Researcher: How does a nanobody grip a site that mixes greasy side chains, lysines and loop backbone whose polar groups need partners once water is displaced? The target is a pseudouridine synthase RsuA/RluA-like domain-containing protein from candidate phyla bacteria.

Target sequence: MIYSNQNYTLLRKPNGIASTFGGQQSILDYFEDSQQLQTILNNSDFDQYQSYCYLDGYTKQNADTFLHNQTTQFTKEQEYGLLNRLDNDTGGFLYFAKNIESYQFYKEQQHKGTIQKMYLAEVHGNPFFTSKEKILTIETPIMHHRSDDQKMIVVTDEKDKIQGRGEPHHVSTTIELISYNQERNTSLLHVLIHKGIRHQIRIHCKSIGAPIVGDKLYGPKTPISDTLHLRSIGMK

Starting nanobody: EVQLVESGGGLVQAGESLRLSCAASGSIFELLWMGWYRQPPGKQREGVAAISDLGVTLYAESVKGRFAISKANAKNTVYLQMNSLRPEDTAVYYCKVQDSRSSYWGQGTQVTVSS

In silico complex, binder last:
């Protein structure tokens, strides 16, 4: 599924595909063939979450029109105007600027931290039992793991820094309860971040005892789903 | 399968402190968090404090700054340090443990704060 307004185009990335070049097969590797791109985008399991998406002012667009614009306006080295990245396992919207001016504006706003990034997440349990407002902001600092290149850690006191490398990242993740499913013992969350870092939502949810359903890195070893239940639903 | 043993309740005067503990035994599959609920007389059970397996703490607004939750990972034990106790803190206090498959409750321990 492809959606456009005057300045941006959104691709609905399926889970399990890389956002950009490097290492693994990515969405951008399909930009040479509109039929292959269309086929990959049709394999999305995101249809059941469509009503949560931020699509005001966006209309459907076809792959031929999208690829013609992106290959005319941007080079491969510019990632054809790609503005954001999702983890391989994370589905949802990839944003593309339709021209250089929109690209530069987005990058400037991202540097200032004014971009709001919205996600839908399903997590284990119900993390809101101490909060009547059913909203929580998680600001625990995050570091890269010292020796495991795949992992991030949280820093709850100074001794935790021994397990990390580099400087702690001070970022904020706001979660709000949409619904609690008693049979599954899971919660559906609206998630807001600004300037995201690697695995931010995943490790912050884990850090409060509510790992994302299907998270093979931070979640339970015996998952109730083999798909990560985290989706980008928009930016503004 | 999982048993929770609570201790440390009792009768104290306003302004005094108590320390509750809860030891979990049995097969906890994959610990997510441990915490405390309380049920005041004639009221619904309410969440008080929680600590995740990664050490992140959450508190109800009514106890922030007065209560401190901690854990001893090697013993699967959670503690609640309750300082500056008030009569409205009078309740049965319940330990709760959540793992990846289920949640478990303690039997409750009475805390009574007299004026």
């Amino acid at each position: 599924m492809i959606y456009s307004n005057q300045n941006y185009t959104l691709l609905r990335k399926p889970n399990g595909i890389a956002s950009t070049f490097g290492g693994q097969q990515s969405i951008l590797d399909y930009f040479e063939d509109s039929q292959q791109l269309q086929t990959i985008l049709n394999n999305s399991d995101f249809d059941q979450y469509q009503s949560y998406c931020y699509l005001d002012g966006y209309t459907k667009q076809n792959a031929d029109t999208f690829l013609h614009n992106q290959t005319t306006q941007f080079t491969k080295e510019q990632e054809y105007g790609l503005l954001n990245r999702l983890d391989n396992d994370t589905g949802g919207f990839l944003y593309f600027a339709k021209n250089i001016e929109s690209y530069q504006f987005y990058k400037e706003q991202q540097h200032k931290g004014t971009i709001q990034k919205m996600y839908l997440a399903e997590v284990h349990g119900n993390p809101f039992f101490t909060s009547k407002e059913k909203i929580l902001t998680i600001e625990t600092p995050i570091m890269h793991h010292r020796s495991d290149d795949q992992k991030m850690i949280v820093v709850t006191d100074e001794k935790d820094k021994i397990q990390g490398r580099g400087e702690p990242h001070h970022v904020s993740t706001t979660i709000e309860l949409i619904s609690y499913n008693q049979e599954r013992n899971t919660s559906l969350l609206h998630v807001l971040i600004h300037k995201g870092i690697r695995h931010q939502i995943r490790i912050h949810c884990k850090s409060i005892g509510a790992p994302i359903v299907g998270d093979k890195l931070y979640g339970p070893k015996t998952p109730i789903s083999d798909t990560l239940h985290l989706r980008s639903i928009g930016m503004k | 399968e999982v048993q929770l043993v609570e201790s440390g309740g009792g009768l104290v005067q306003a302004g005094e402190s108590l320390r509750l503990s809860c030891a979990a035994s049995g097969s906890i599959f994959e610990l997510l968090w441990m915490g405390w609920y309380r049920q005041p007389p004639g009221k619904q059970r309410e969440g008080v404090a929680a600590i995740s397996d990664l050490g992140v703490t959450l508190y109800a607004e009514s106890v922030k700054g007065r209560f401190a939750i901690s854990k001893a990972n090697a013993k699967n034990t959670v503690y609640l340090q309750m300082n500056s106790l008030r009569p409205e803190d009078t309740a049965v206090y319940y330990c709760k443990v959540q793992d990846s498959r289920s949640s478990y409750w303690g039997q409750g321990t009475q805390v009574t704060v007299s004026s």

Modeller: The structures and binding outcomes here are all computed, not measured. Residues are numbered sequentially along each chain, without an antibody scheme.

Researcher: The first trial is Q98Y, in CDR3. Would the binder hold the target more firmly?

Modeller: Yes, it is predicted to. Gln98 only grazes target Asn185, whereas Tyr98 lies against target Gly125 and Gly209 and hydrogen-bonds to the latter's backbone. Glycines leave backbone exposed, which probably suits a flat ring with a polar tip. Binder Asp99 and Ser100 also gain backbone hydrogen bonds to target Asn185 and His124, respectively. Q98Y is carried forward.

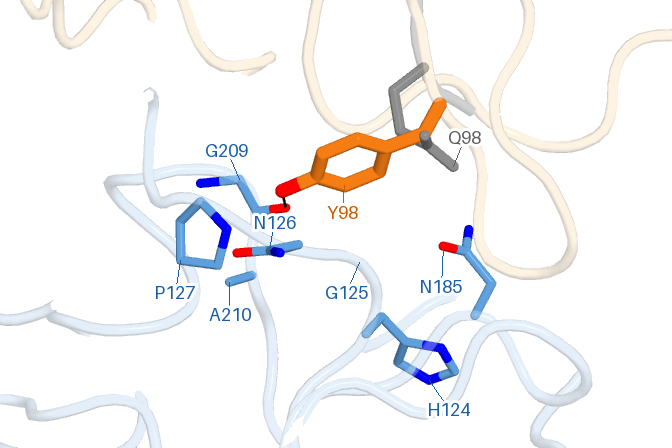
Q98Y near target Gly125, Asn185 and Gly209, with the old side chain gray, the new one orange and target residues blue. Dashes in these pictures mark polar contacts in a single prediction; the text counts only contacts that most of the models share.

Researcher: Does the V56H variant, in CDR2, hold on as well as the best design so far?

Modeller: No, its predicted hold is far weaker. Val56 rests against target Ser207, on a helix. The histidine variant has no reliable modelled placement, so contacts cannot explain the loss. Valine stays.

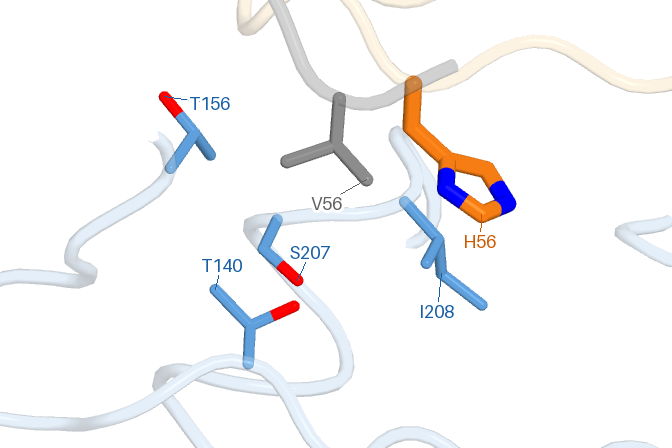
V56H near target Ser207 and Ile208.

Researcher: Will the target be bound less tightly after V56Y?

Modeller: Yes, far less tightly in the prediction. Tyrosine meets target Ile208 instead of Ser207. Binder Leu54 gains a backbone hydrogen bond to target Thr156, but the three CDR3 hydrogen bonds that came with Q98Y disappear. Both rings fare badly here, suggesting that the spot suits the compact valine, which remains.

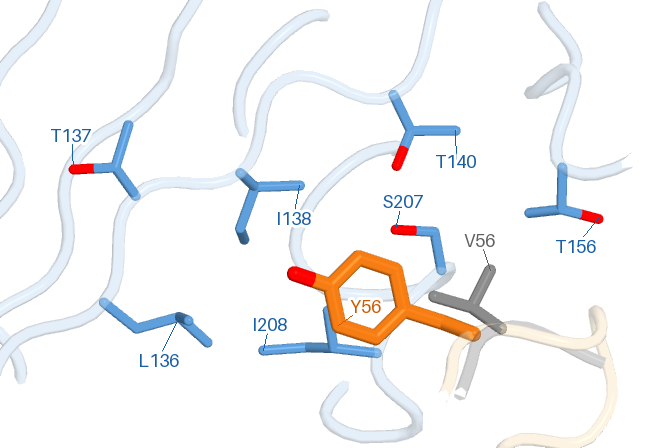
V56Y near target Thr156, Ser207 and Ile208.

Researcher: With L58R, also in CDR2, would the grip be firmer?

Modeller: Yes, the computed grip is firmer. Leu58 touches target Phe129. Arginine keeps that contact, reaches target Leu136 and hydrogen-bonds to the backbone of target Pro127, apparently using both its greasy stem and its polar tip. The same three CDR3 hydrogen bonds vanish here too, so they seem dispensable. L58R joins Q98Y.

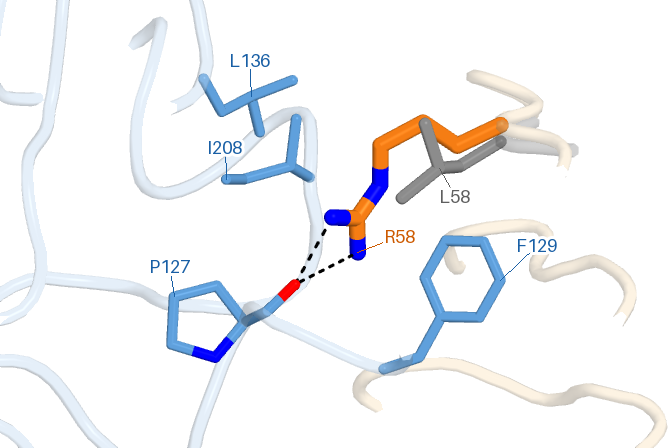
L58R near target Pro127, Phe129 and Leu136.

Researcher: Next door, does the Y59F variant still hold on as well?

Modeller: Yes, about as well, by prediction. With or without its hydroxyl, the ring only brushes target Phe129. The mutation is not kept.

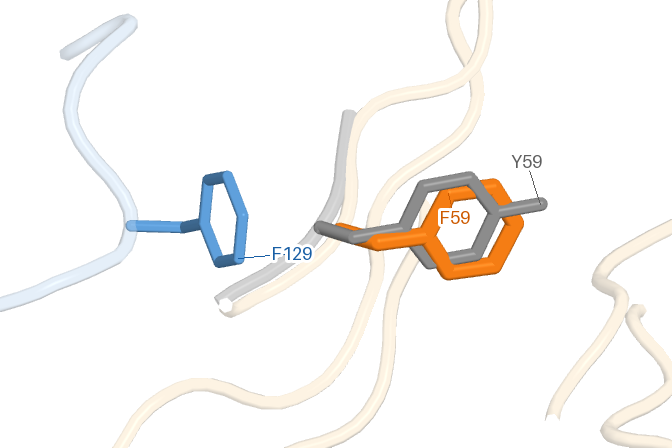
Y59F near target Phe129.

Researcher: Will binding loosen after R101K, in CDR3?

Modeller: No, it is expected to stay about the same. Arg101 scarcely reaches target Asn185, while Lys101 keeps the positive charge and makes a backbone hydrogen bond to that residue, with no evident benefit. Arg101 stays.

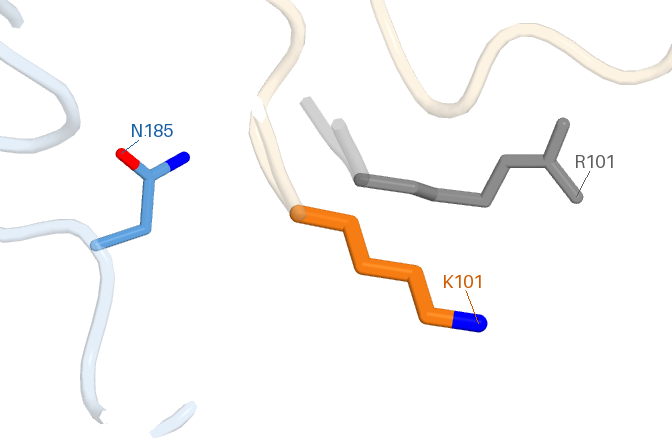
R101K near target Asn185.

Researcher: Would R58I and Y98D together give a firmer hold?

Modeller: No, a far weaker one is predicted, and neither is kept. Isoleucine cannot make arginine's side-chain hydrogen bond to target Pro127, and aspartate replaces the ring against target Gly125 with a charge. No dependable bound arrangement emerges, and this trial alone cannot divide the blame.

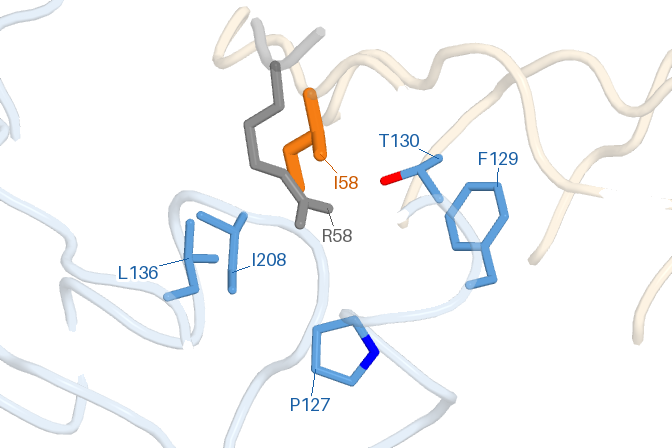
R58I near target Pro127, Phe129 and Leu136.

Researcher: Does a variant with S52Y and G55D, both in CDR2, hold on as well as before?

Modeller: No, modelled binding is far poorer, with no trustworthy placement. Ser52 hydrogen-bonds to the backbone of target Ser207 and nestles against target Ile208, while Gly55 has no lasting contact. Tyrosine may crowd the helix, or losing glycine may strain the loop. Both mutations are dropped.

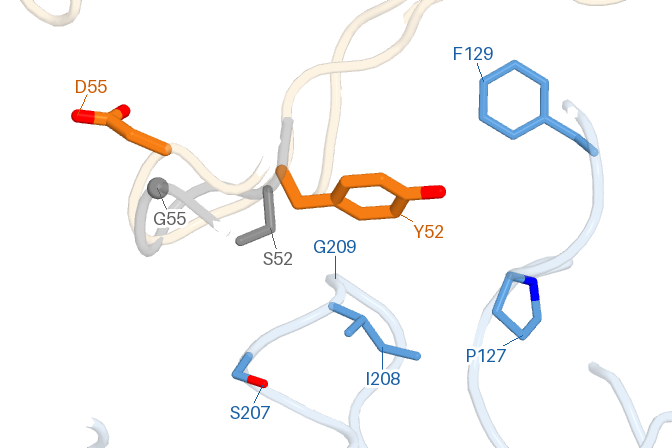
S52Y and G55D near target Ser207, Ile208 and Gly209.

Researcher: Will the target be held less tightly after Y98I?

Modeller: Yes, far less tightly, the prediction says. The variant's position on the target is uncertain, but a branched side chain plausibly cannot lie against target Gly125 as the flat ring does. Tyr98 stays.

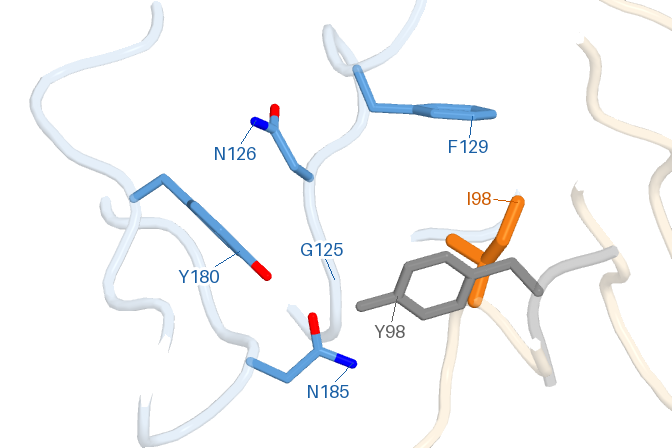
Y98I near target Gly125 and Asn185.

Researcher: Would R58M make the binder hold more firmly?

Modeller: No, it is computed to hold less firmly. Methionine touches target Ile208 in place of Pro127, Phe129 and Leu136. The binder's framework Tyr37 also loses a hydrogen bond to the backbone of target Phe129. A long, flexible chain seems insufficient without the polar tip, so Arg58 remains.

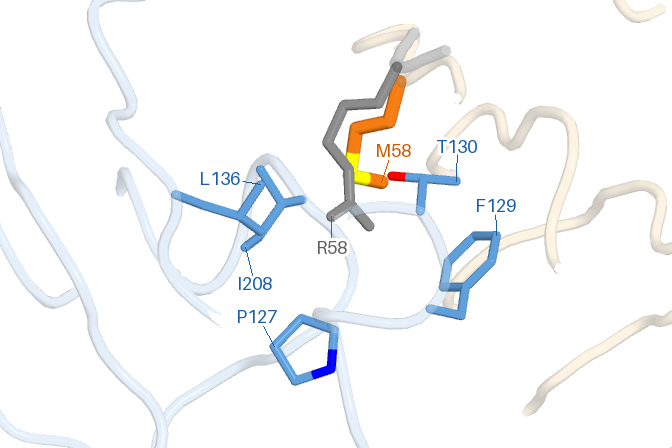
R58M near target Pro127, Phe129, Leu136 and Ile208.

Researcher: Does R58I on its own preserve the hold?

Modeller: No, predicted binding is far weaker, even with Tyr98 intact. Isoleucine still touches target Phe129 but loses Leu136 and the Pro127 hydrogen bond, and binder Tyr37 again loses its bond. Leucine, methionine and isoleucine all trail arginine, suggesting that reach and hydrogen bonding matter here. Arginine is retained.

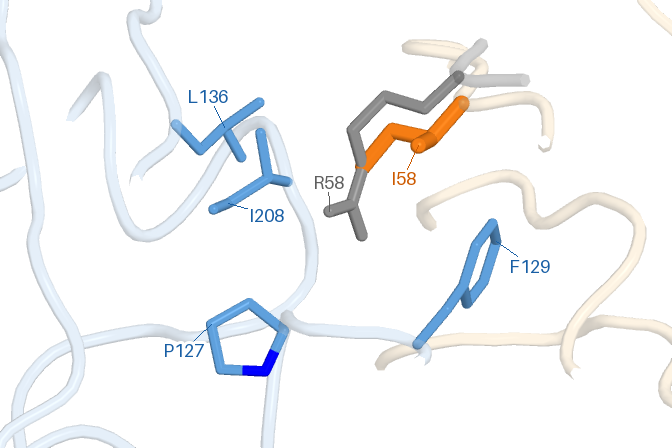
R58I near target Pro127, Phe129, Leu136 and Ile208.

Researcher: Will the target be bound less tightly after Y59L?

Modeller: No, about equally tightly in the model. Leucine, like tyrosine, merely skims target Phe129. Binder Tyr37 loses its hydrogen bond and binder Leu32 its contact with target Gly209, at little apparent cost. Tyr59 stays.

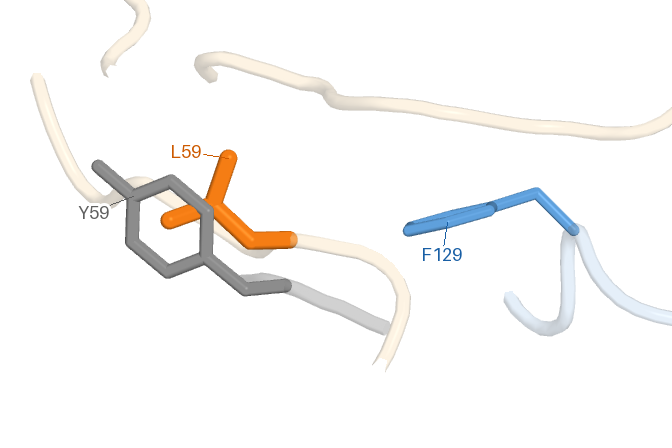
Y59L near target Phe129.

Researcher: Would L32F in CDR1, with L54F in CDR2, strengthen the grip?

Modeller: No, the expected grip is far weaker. Phe32 keeps target Pro211 but trades His124 and Gly209 for Pro220. Phe54 keeps target Lys206 and Ser207 and adds Val154 and Ile203. Meanwhile binder Arg58 leaves target Leu136, and binder Tyr37 loses its hydrogen bond. The extra bulk may shift the binder, though neither mutation is tested alone. Both leucines stay.

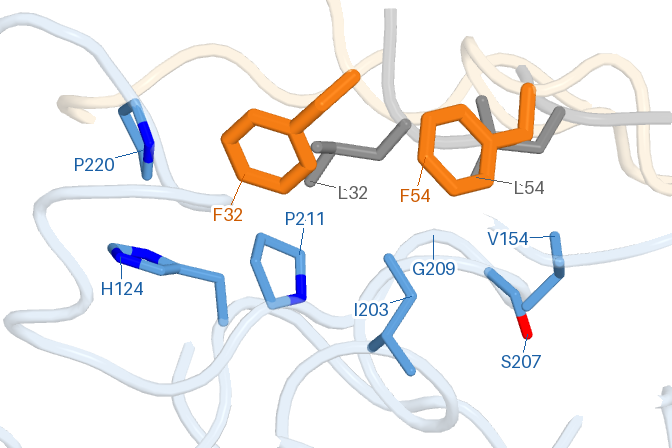
L32F and L54F near target Val154, Ile203, Pro211 and Pro220.

Researcher: Does the variant with E30D in CDR1 and S102A in CDR3 still hold on as well?

Modeller: Yes, and it is predicted to hold even better. The shorter Asp30 matches glutamate's contacts with target Pro220 and Lys221, including a hydrogen bond to the lysine's backbone. Neither serine nor alanine at 102 makes a steady contact. Binder Tyr98 gains a hydrogen bond to the backbone of target Gly125, while binder Tyr37 loses its own. These contacts do not clearly explain the gain, and neither mutation can take sole credit. Both are kept.

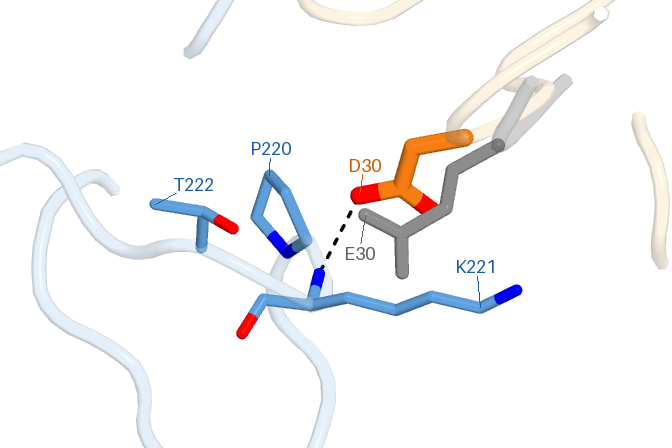
E30D near target Pro220, Lys221 and Thr222.

Researcher: Which design is best overall?

Modeller: The one carrying E30D, L58R, Q98Y and S102A. It is predicted to bind far better than the start, with a confidently modelled interface.

Final sequence: EVQLVESGGGLVQAGESLRLSCAASGSIFDLLWMGWYRQPPGKQREGVAAISDLGVTRYAESVKGRFAISKANAKNTVYLQMNSLRPEDTAVYYCKVYDSRASYWGQGTQVTVSS

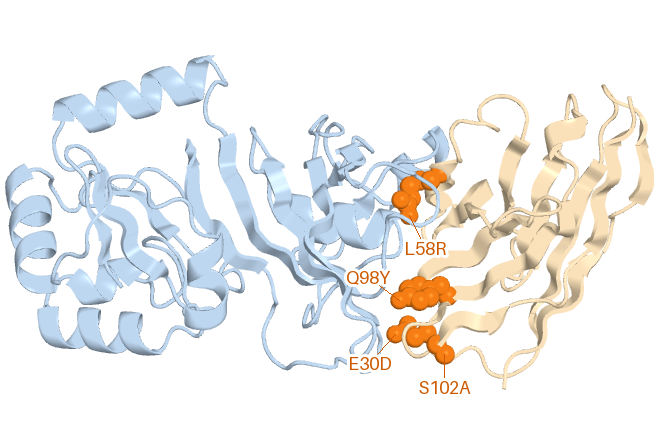
The final complex, with the target pale blue, the binder pale orange and side chains that differ from the start as orange spheres.

Researcher: What does this target want from a binder?

Modeller: The predictions favor side chains that both cover its surface and hydrogen-bond to its loop backbone. Binder Arg58 does so at target Phe129, Leu136 and Pro127, and binder Tyr98 at target Gly125, with another bond to Asn185. Along target Lys206 to Ile208, the favored binder keeps small Ser52, compact Val56, aliphatic Leu54 and Asp53, whose salt bridge to Lys206 goes untested. In CDR1, acidic Asp30 meets target Pro220 and Lys221, and Leu32 meets target Gly209 and Pro211.

Binder positions 59 and 101 tolerate the changes tried. The predictions argue against rings at 56, purely hydrophobic residues at 58, isoleucine at 98, and the pairs S52Y with G55D and L32F with L54F.